Q: The target is a bacterial anti-sigma factor antagonist.

Target sequence: MGVDGQLIVGNRHELKQKVLDALDDGERKFLIDFASTGYIDSSGLGVLVSLSKKIREVNGELRLAGLNDDLRTLFELTKLDSLFAINESAEEALAAF

Starting nanobody sequence: QVQLQESGGGLVQAGGSLRLSCTTSGRLPDSYLVSWFRQAPGEEREFVGAILLVADLEYYADSVKGRFTISRDNAKNTFYLQMNSLKTEDTAVYYCAARDLRLRHPTGSSIYWGQGTQVTVSS

Co-folded model of the target and the binder:
């Protein structure tokens, strides 16, 4: 599933609910594609962390892909890249499942 | 503007424990990441651990995982680094830092540093 534009307070609930619904349907492998995402605020990061925890609780996998240079640098500087499996592209992430 | 002040450094024997404090000038919004770094002489600054305030999530470098714990006291605007089972290689100046994660560009982001506190672990 992809995030268009921004992951902010106004749209983070939609992503969270979509993942929770998929977990209830038995899905266990998740890709969040940020190829069209230029910005993530702290509430968006909170949702990502919350979803990572919930997916891990059921032995699922979560991968992030398509982070632009600014976002990748933010994840590296904060060491948030240690919390997530991150691939450069959605195609690369799908191959790694 | 955020000001940070570390305290609690000192000399401790290997195997011992020490708790560092990082007091902020005011309560940090949940958009902040509070981190601990350390730097030994002649080495690059090394990440130790952090707490992501919006998620109340702590994470640590592998070298200290299981030995160090970050906690907070909101009433005192203070973050703690509890260091247990200290080793001589933990000797360094320890810094706390605060970064506002609302920023769009990492090079334009505000990161605030404390002055550092010396930790020396003797064998």
């Amino acid at each position: 599933m992809g995030v268009d534009g921004q992951l902010i307070v106004g749209n983070r609930h939609e992503l969270k609910q979509k993942v929770l619904d998929a977990l209830d349907d038995g899905e266990r492998k998740f890709l969040i594609d940020f190829a069209s995402t230029g910005y993530i605020d702290s509430s968006g990061l909170g949702v990502l962390v919350s979803l990572s925890k919930k997916i891990r609780e059921v032995n699922g996998e979560l991968r992030l892909a398509g982070l632009n240079d600014d976002l990748r640098t933010l994840f590296e500087l904060t060491k948030l890249d240690s919390l997530f499996a991150i691939n450069e592209s959605a195609e690369e992430a799908l191959a790694a499942f | 503007q955020v000001q940070l002040q570390e305290s609690g450094g000192g000399l401790v024997q290997a195997g011992g424990s020490l708790r560092l404090s990082c007091t902020t000038s005011g309560r940090l919004p949940d958009s902040y990441l509070v981190s601990w770094f350390r730097q030994a002489p002649g080495e690059e600054r090394e990440f130790v651990g952090a707490i992501l305030l919006v998620a109340d999530l702590e994470y640590y470098a592998d070298s200290v995982k299981g030995r160090f714990t970050i906690s907070r006291d909101n009433a005192k605007n203070t973050f703690y680094l509890q260091m247990n089972s200290l080793k001589t290689e933990d000797t360094a100046v320890y810094y706390c830092a605060a970064r506002d994660l609302r920023l769009r560009h990492p090079t334009g982001s505000s990161i605030y540093w404390g002055q550092g506190t010396q930790v020396t672990v003797s064998s």

A: All structures and binding outcomes discussed here are computed, not measured.

Q: What does Y59F, in the nanobody's CDR2, do?

A: It is disfavored by the calculation. Tyr59 hydrogen-bonds to the backbone of target Thr78 and rests against Lys79, Leu80 and Leu83. Phenylalanine keeps the ring but lacks the hydroxyl, suggesting that the hydrogen bond matters, though the mutant cannot be placed reliably. The starting design remains the incumbent.

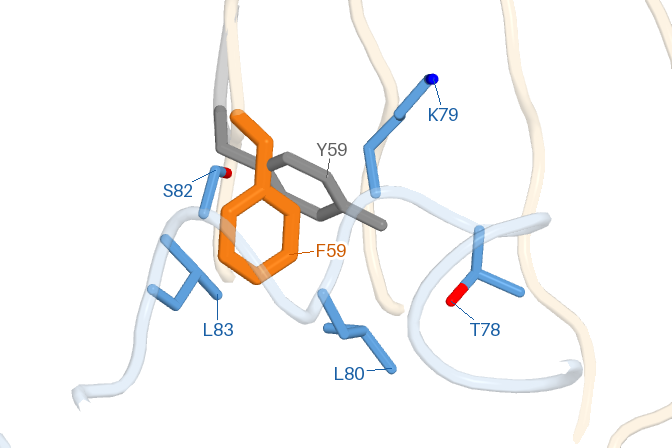
Y59F, overlaid on the earlier pose, with the old side chain gray, the new one orange, and target Thr78, Lys79, Leu80 and Leu83 blue. These views use one predicted model apiece and draw its polar contacts as dashes; a bond that most other predictions lack is treated as absent in the text.

Q: What about Y59R together with R104W in CDR3?

A: The modelled interaction gets weaker. The pair replaces the tyrosine bonded to target Thr78 and the arginine lying against target Tyr39. The new contacts are uncertain, and neither substitution can be blamed alone.

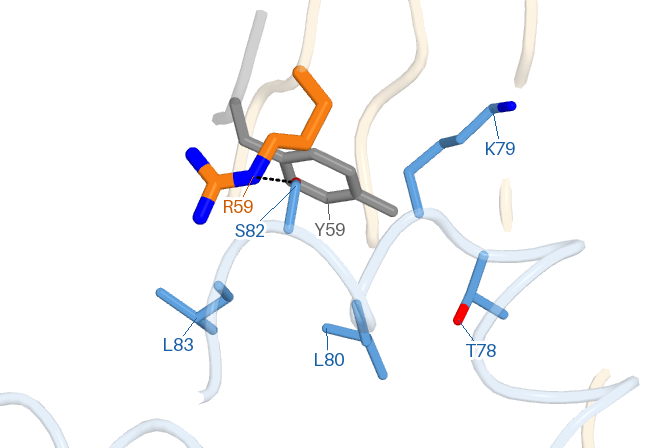
Y59R beside target Thr78, Lys79, Leu80 and Leu83.

Q: How do A55I, R99Y and L101Q fare together?

A: They are predicted to destabilize the complex. In the incumbent, CDR2's Ala55 has no steady partner, while CDR3's Arg99 and Leu101 meet target Leu77 and Leu45, respectively. A polar glutamine may suit Leu45 poorly, but there is no dependable pose to check.

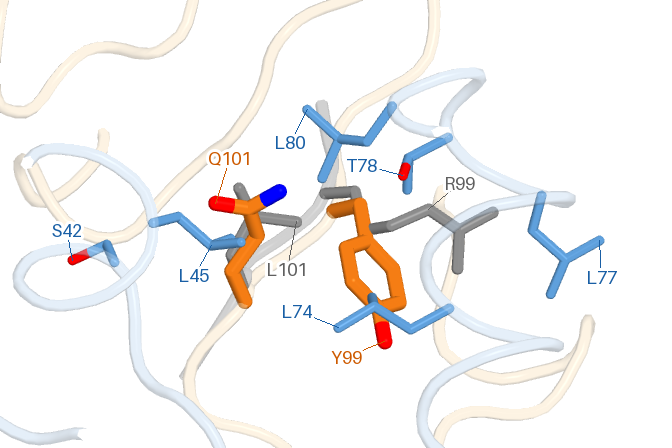
L101Q and R99Y near target Ser42, Leu45, Leu74 and Leu77.

Q: And R104L alone?

A: The modelled interaction is essentially unchanged, so the incumbent stays. The side chain trades target Tyr39 for Leu74 as the pose shifts. Binder Leu57 picks up target Gly46 and Ser50, while binder Tyr59 loses target Lys79, so gains and losses may cancel.

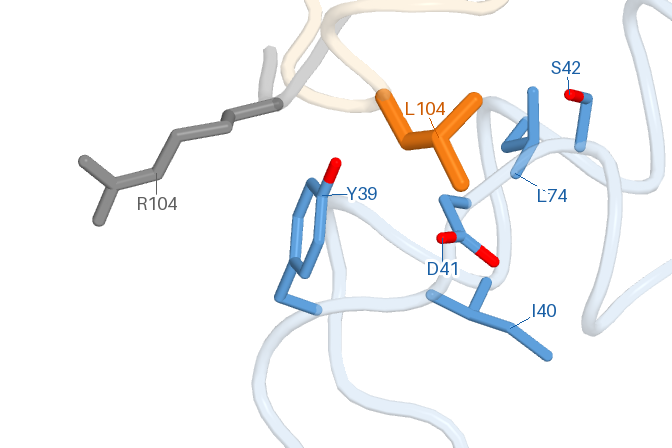
R104L with target Tyr39, Ile40, Asp41, Ser42 and Leu74.

Q: What happens with L33D in CDR1 plus R102Y in CDR3?

A: The calculation disfavors this mutant and leaves its pose unresolved. Before the change, Leu33 sits against target Thr78, and Arg102 makes a backbone hydrogen bond with target Tyr39. Burying aspartate's charge by Thr78 could be costly, though its effect is not isolated.

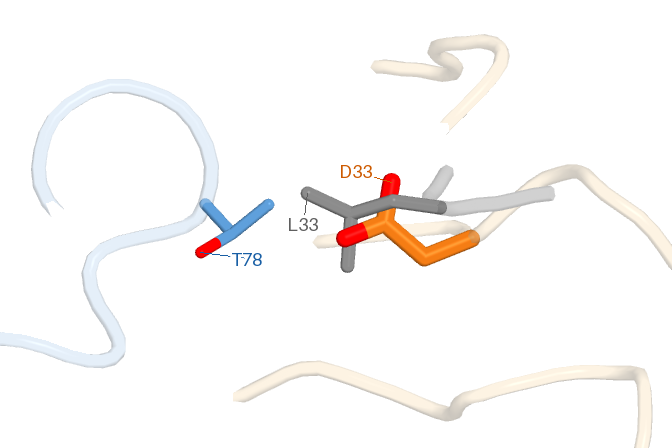
L33D next to target Thr78.

Q: What about L57M in CDR2 with R99W?

A: Predicted stability stays about level, and neither is kept. Met57 retains leucine's contact with target Val49 and adds Lys53. Trp99 retains arginine's contact with target Leu77 and adds Leu74 and Thr78. Touching more residues does not necessarily improve the prediction.

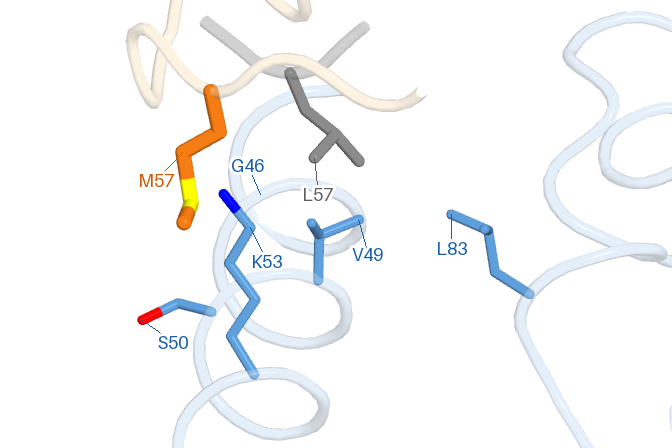
L57M among target Gly46, Val49, Ser50, Lys53 and Leu83.

Q: And L52Y in CDR2 with P106Y in CDR3?

A: This pair weakens the modelled interaction. Leu52 only grazes target Val49, whereas Pro106 nestles against the target's helical Asp70, Thr73 and Leu74. The tyrosines cannot be located with confidence; they may crowd the interface, or losing proline may loosen the loop.

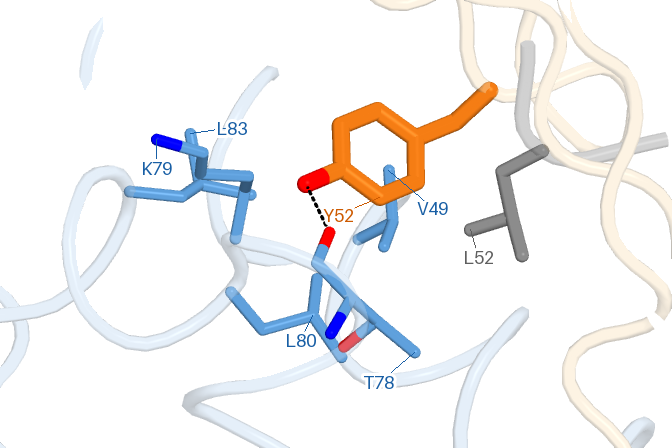
L52Y near target Val49, Thr78, Leu80 and Leu83.

Q: What does R102S do?

A: It is favored by the calculation and becomes the incumbent. Arg102's backbone hydrogen bond with target Tyr39 disappears, and Ser102 finds no lasting partner, although binder Tyr59 gains packing against target Thr78. These contacts do not readily explain the improvement.

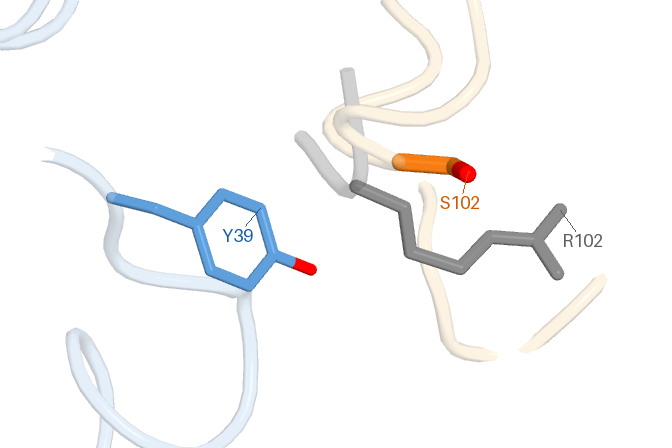
R102S beside target Tyr39.

Q: With Ser102 in place, how does S31L in CDR1 fare?

A: It is predicted to destabilize the complex. Ser31 brushes target Ser42, and leucine makes fuller contact with it. A greasy side chain may be a poor match for that polar spot.

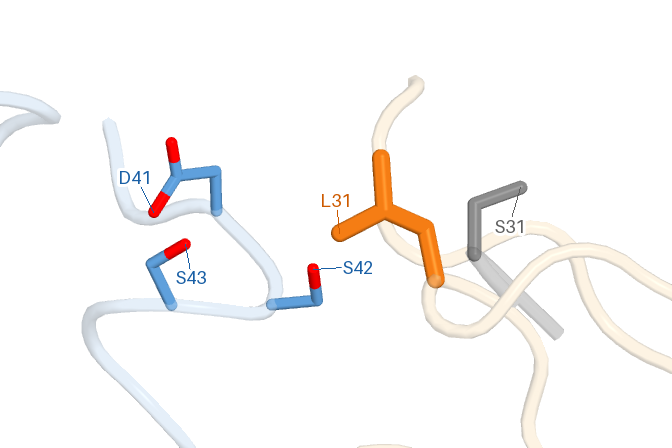
S31L facing target Asp41, Ser42 and Ser43.

Q: And E58Y in CDR2?

A: The modelled interaction gets much weaker, with no trustworthy pose. Glu58 has only a glancing contact with target Lys53. Lost charge attraction might contribute, but so slight a contact hardly accounts for the size of the effect.

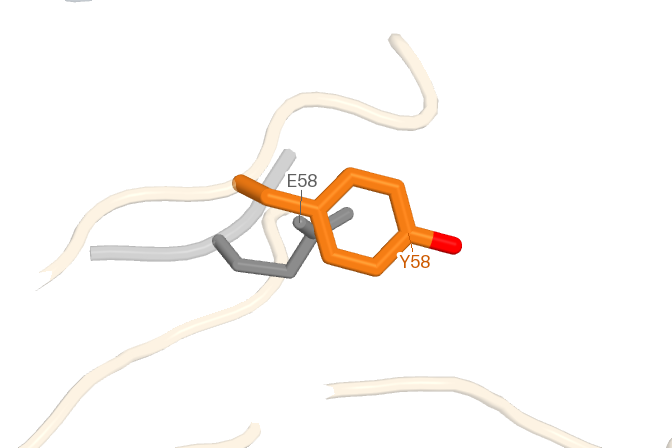
E58Y, with no target residue close enough to be drawn.

Q: What comes of combining L33V, L52R and L101T?

A: The calculation strongly disfavors them. In the incumbent, these leucines touch target Thr78, Leu45 and Ser42, respectively. Shortening two and putting a charge near Leu45 plausibly spoils the nonpolar fit, although the mutant's arrangement is uncertain.

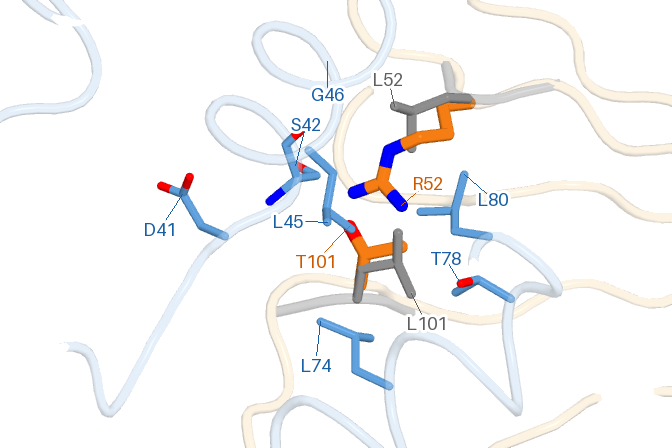
L52R and L101T, overlaid on the earlier pose, near target Ser42, Leu45, Thr78 and Leu80.

Q: How about L33T with Y59N?

A: A large destabilization is predicted, and no clear binding mode emerges. Both original residues contact target Thr78. Asparagine is probably too short to reproduce tyrosine's hydrogen bond there while covering target Leu80 and Leu83, but threonine may share the blame.

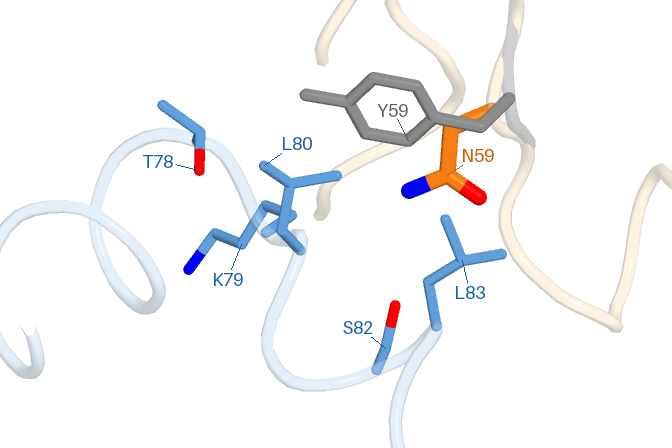
Y59N, overlaid on the earlier pose, with target Thr78, Lys79, Leu80 and Leu83.

Q: What does V54R in CDR2 do?

A: It greatly weakens the modelled interaction. Val54 fits against Ser42 and Ser43 on a target helix. Arginine's position is unresolved, but a long, charged side chain may not fit where compact valine does.

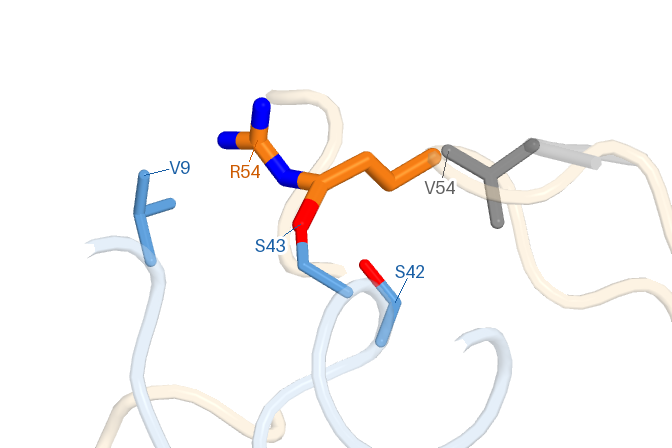
V54R near target Val9, Ser42 and Ser43.

Q: And S31H with L57K?

A: This mutant is heavily disfavored by the calculation. Ser31 lightly touches target Ser42, and Leu57 lies against target Val49 and Lys53. A new lysine could repel Lys53, though the second substitution and an unreliable pose leave that tentative.

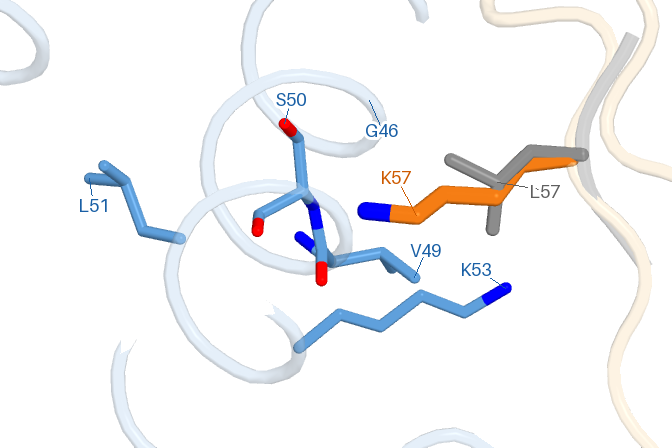
L57K, overlaid on the earlier pose, beside target Gly46, Val49, Ser50 and Lys53.

Q: What about R99L and G108E, both in CDR3?

A: The modelled interaction gets much stronger, and both join Ser102 in the incumbent. Arg99's contact with target Leu77 gives way to a light touch of leucine on Leu77 and Thr78, while Glu108 settles against Leu77, which glycine scarcely reaches. Elsewhere, binder Leu57 gains target Gly46 and Ser50, binder Glu58 gains a backbone hydrogen bond with target Lys53, and binder Tyr59 loses its packing against target Thr78. The nanobody may seat better overall, but neither substitution can take sole credit.

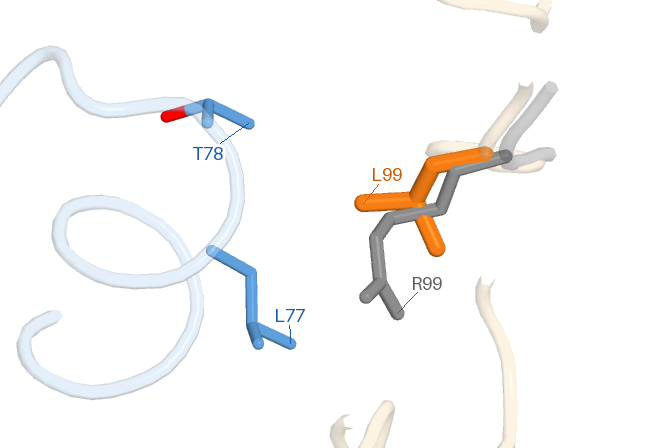
R99L beside target Leu77 and Thr78.

Q: How do L33Q, L57F and H105R fare on that background?

A: They are predicted to stabilize the complex, and all are carried forward. Gln33 keeps leucine's contact with target Thr78 and adds a hydrogen bond to its backbone. Phe57 holds target Val49 and exchanges Gly46 and Ser50 for hydrophobic Leu83. In CDR3, Arg105 replaces histidine's hydrogen bond to target Asp70 with packing and a salt bridge. Any of these could help.

Meanwhile, binder Tyr59 gains contact with target Lys79, and binder Ser102 forms a backbone hydrogen bond with target Tyr39. Binder Glu58 loses its bond with target Lys53, and binder Lys65 no longer sits near the like charge of target Arg56.

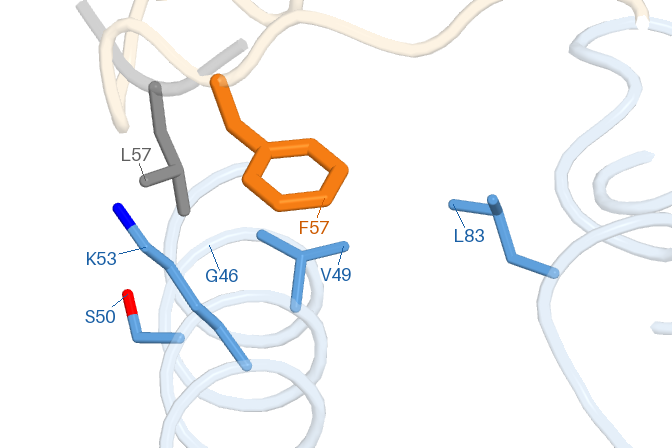
L57F among target Gly46, Val49, Ser50, Lys53 and Leu83.

Q: What does R104F do?

A: The calculation shows no real preference, so Arg104 stays. Phenylalanine leans on target Tyr39 as arginine does, suggesting that the charge is dispensable. Binder Leu101 loses target Leu45, and binder Ser102 loses its bond with Tyr39.

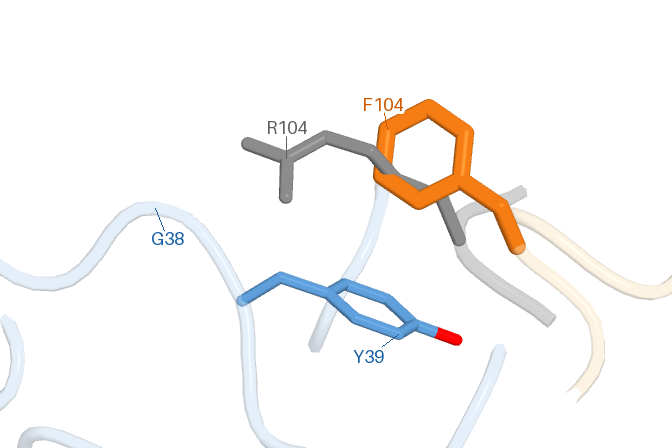
R104F beside target Gly38 and Tyr39.

Q: Which design ranks best overall?

A: The incumbent carrying L33Q, L57F, R99L, R102S, H105R and G108E is strongly favored over the start, with moderate confidence in its predicted interface.

Its sequence is: QVQLQESGGGLVQAGGSLRLSCTTSGRLPDSYQVSWFRQAPGEEREFVGAILLVADFEYYADSVKGRFTISRDNAKNTFYLQMNSLKTEDTAVYYCAALDLSLRRPTESSIYWGQGTQVTVSS

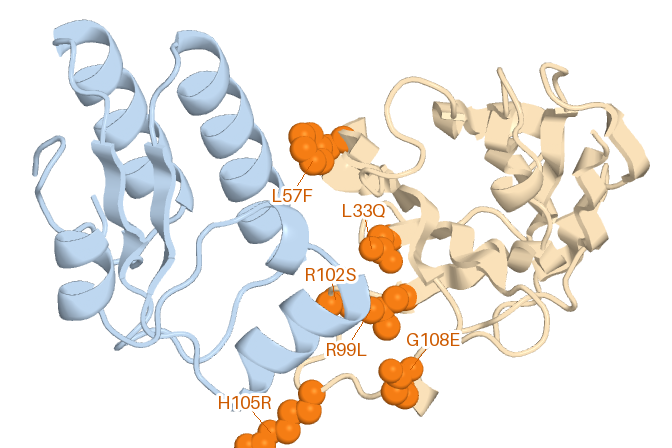
The whole final complex, with the target pale blue, the binder pale orange and side chains that differ from the start as orange spheres.

Q: What does this target want from a binder?

A: The predictions favor nonpolar cover for the target's helical Leu45, Val49, Leu74, Leu77, Leu80 and Leu83, supplied largely by binder Leu52, Phe57, Tyr59, Leu101 and Pro106. Framework Phe37 and Phe47 rest against target Lys79. Single substitutions support keeping the binder's Tyr59 with its hydroxyl, compact Val54, Glu58, and serine at 31 and 102.

Other preferences are supported only as groups. Binder Leu99 and Glu108 are favored together near target Leu77. So are binder Gln33, Phe57 and Arg105, which combine nonpolar contact with a hydrogen bond to target Thr78 and a salt bridge to target Asp70. Binder position 104 accepts arginine, leucine or phenylalanine about equally.

On the binder, the predictions argue against phenylalanine at 59, arginine at 54, tyrosine at 58 and leucine at 31. More tentatively, they discourage charges at 33, 52, 57 and 59, polar replacements for Leu101, and tyrosine at 52 or 106.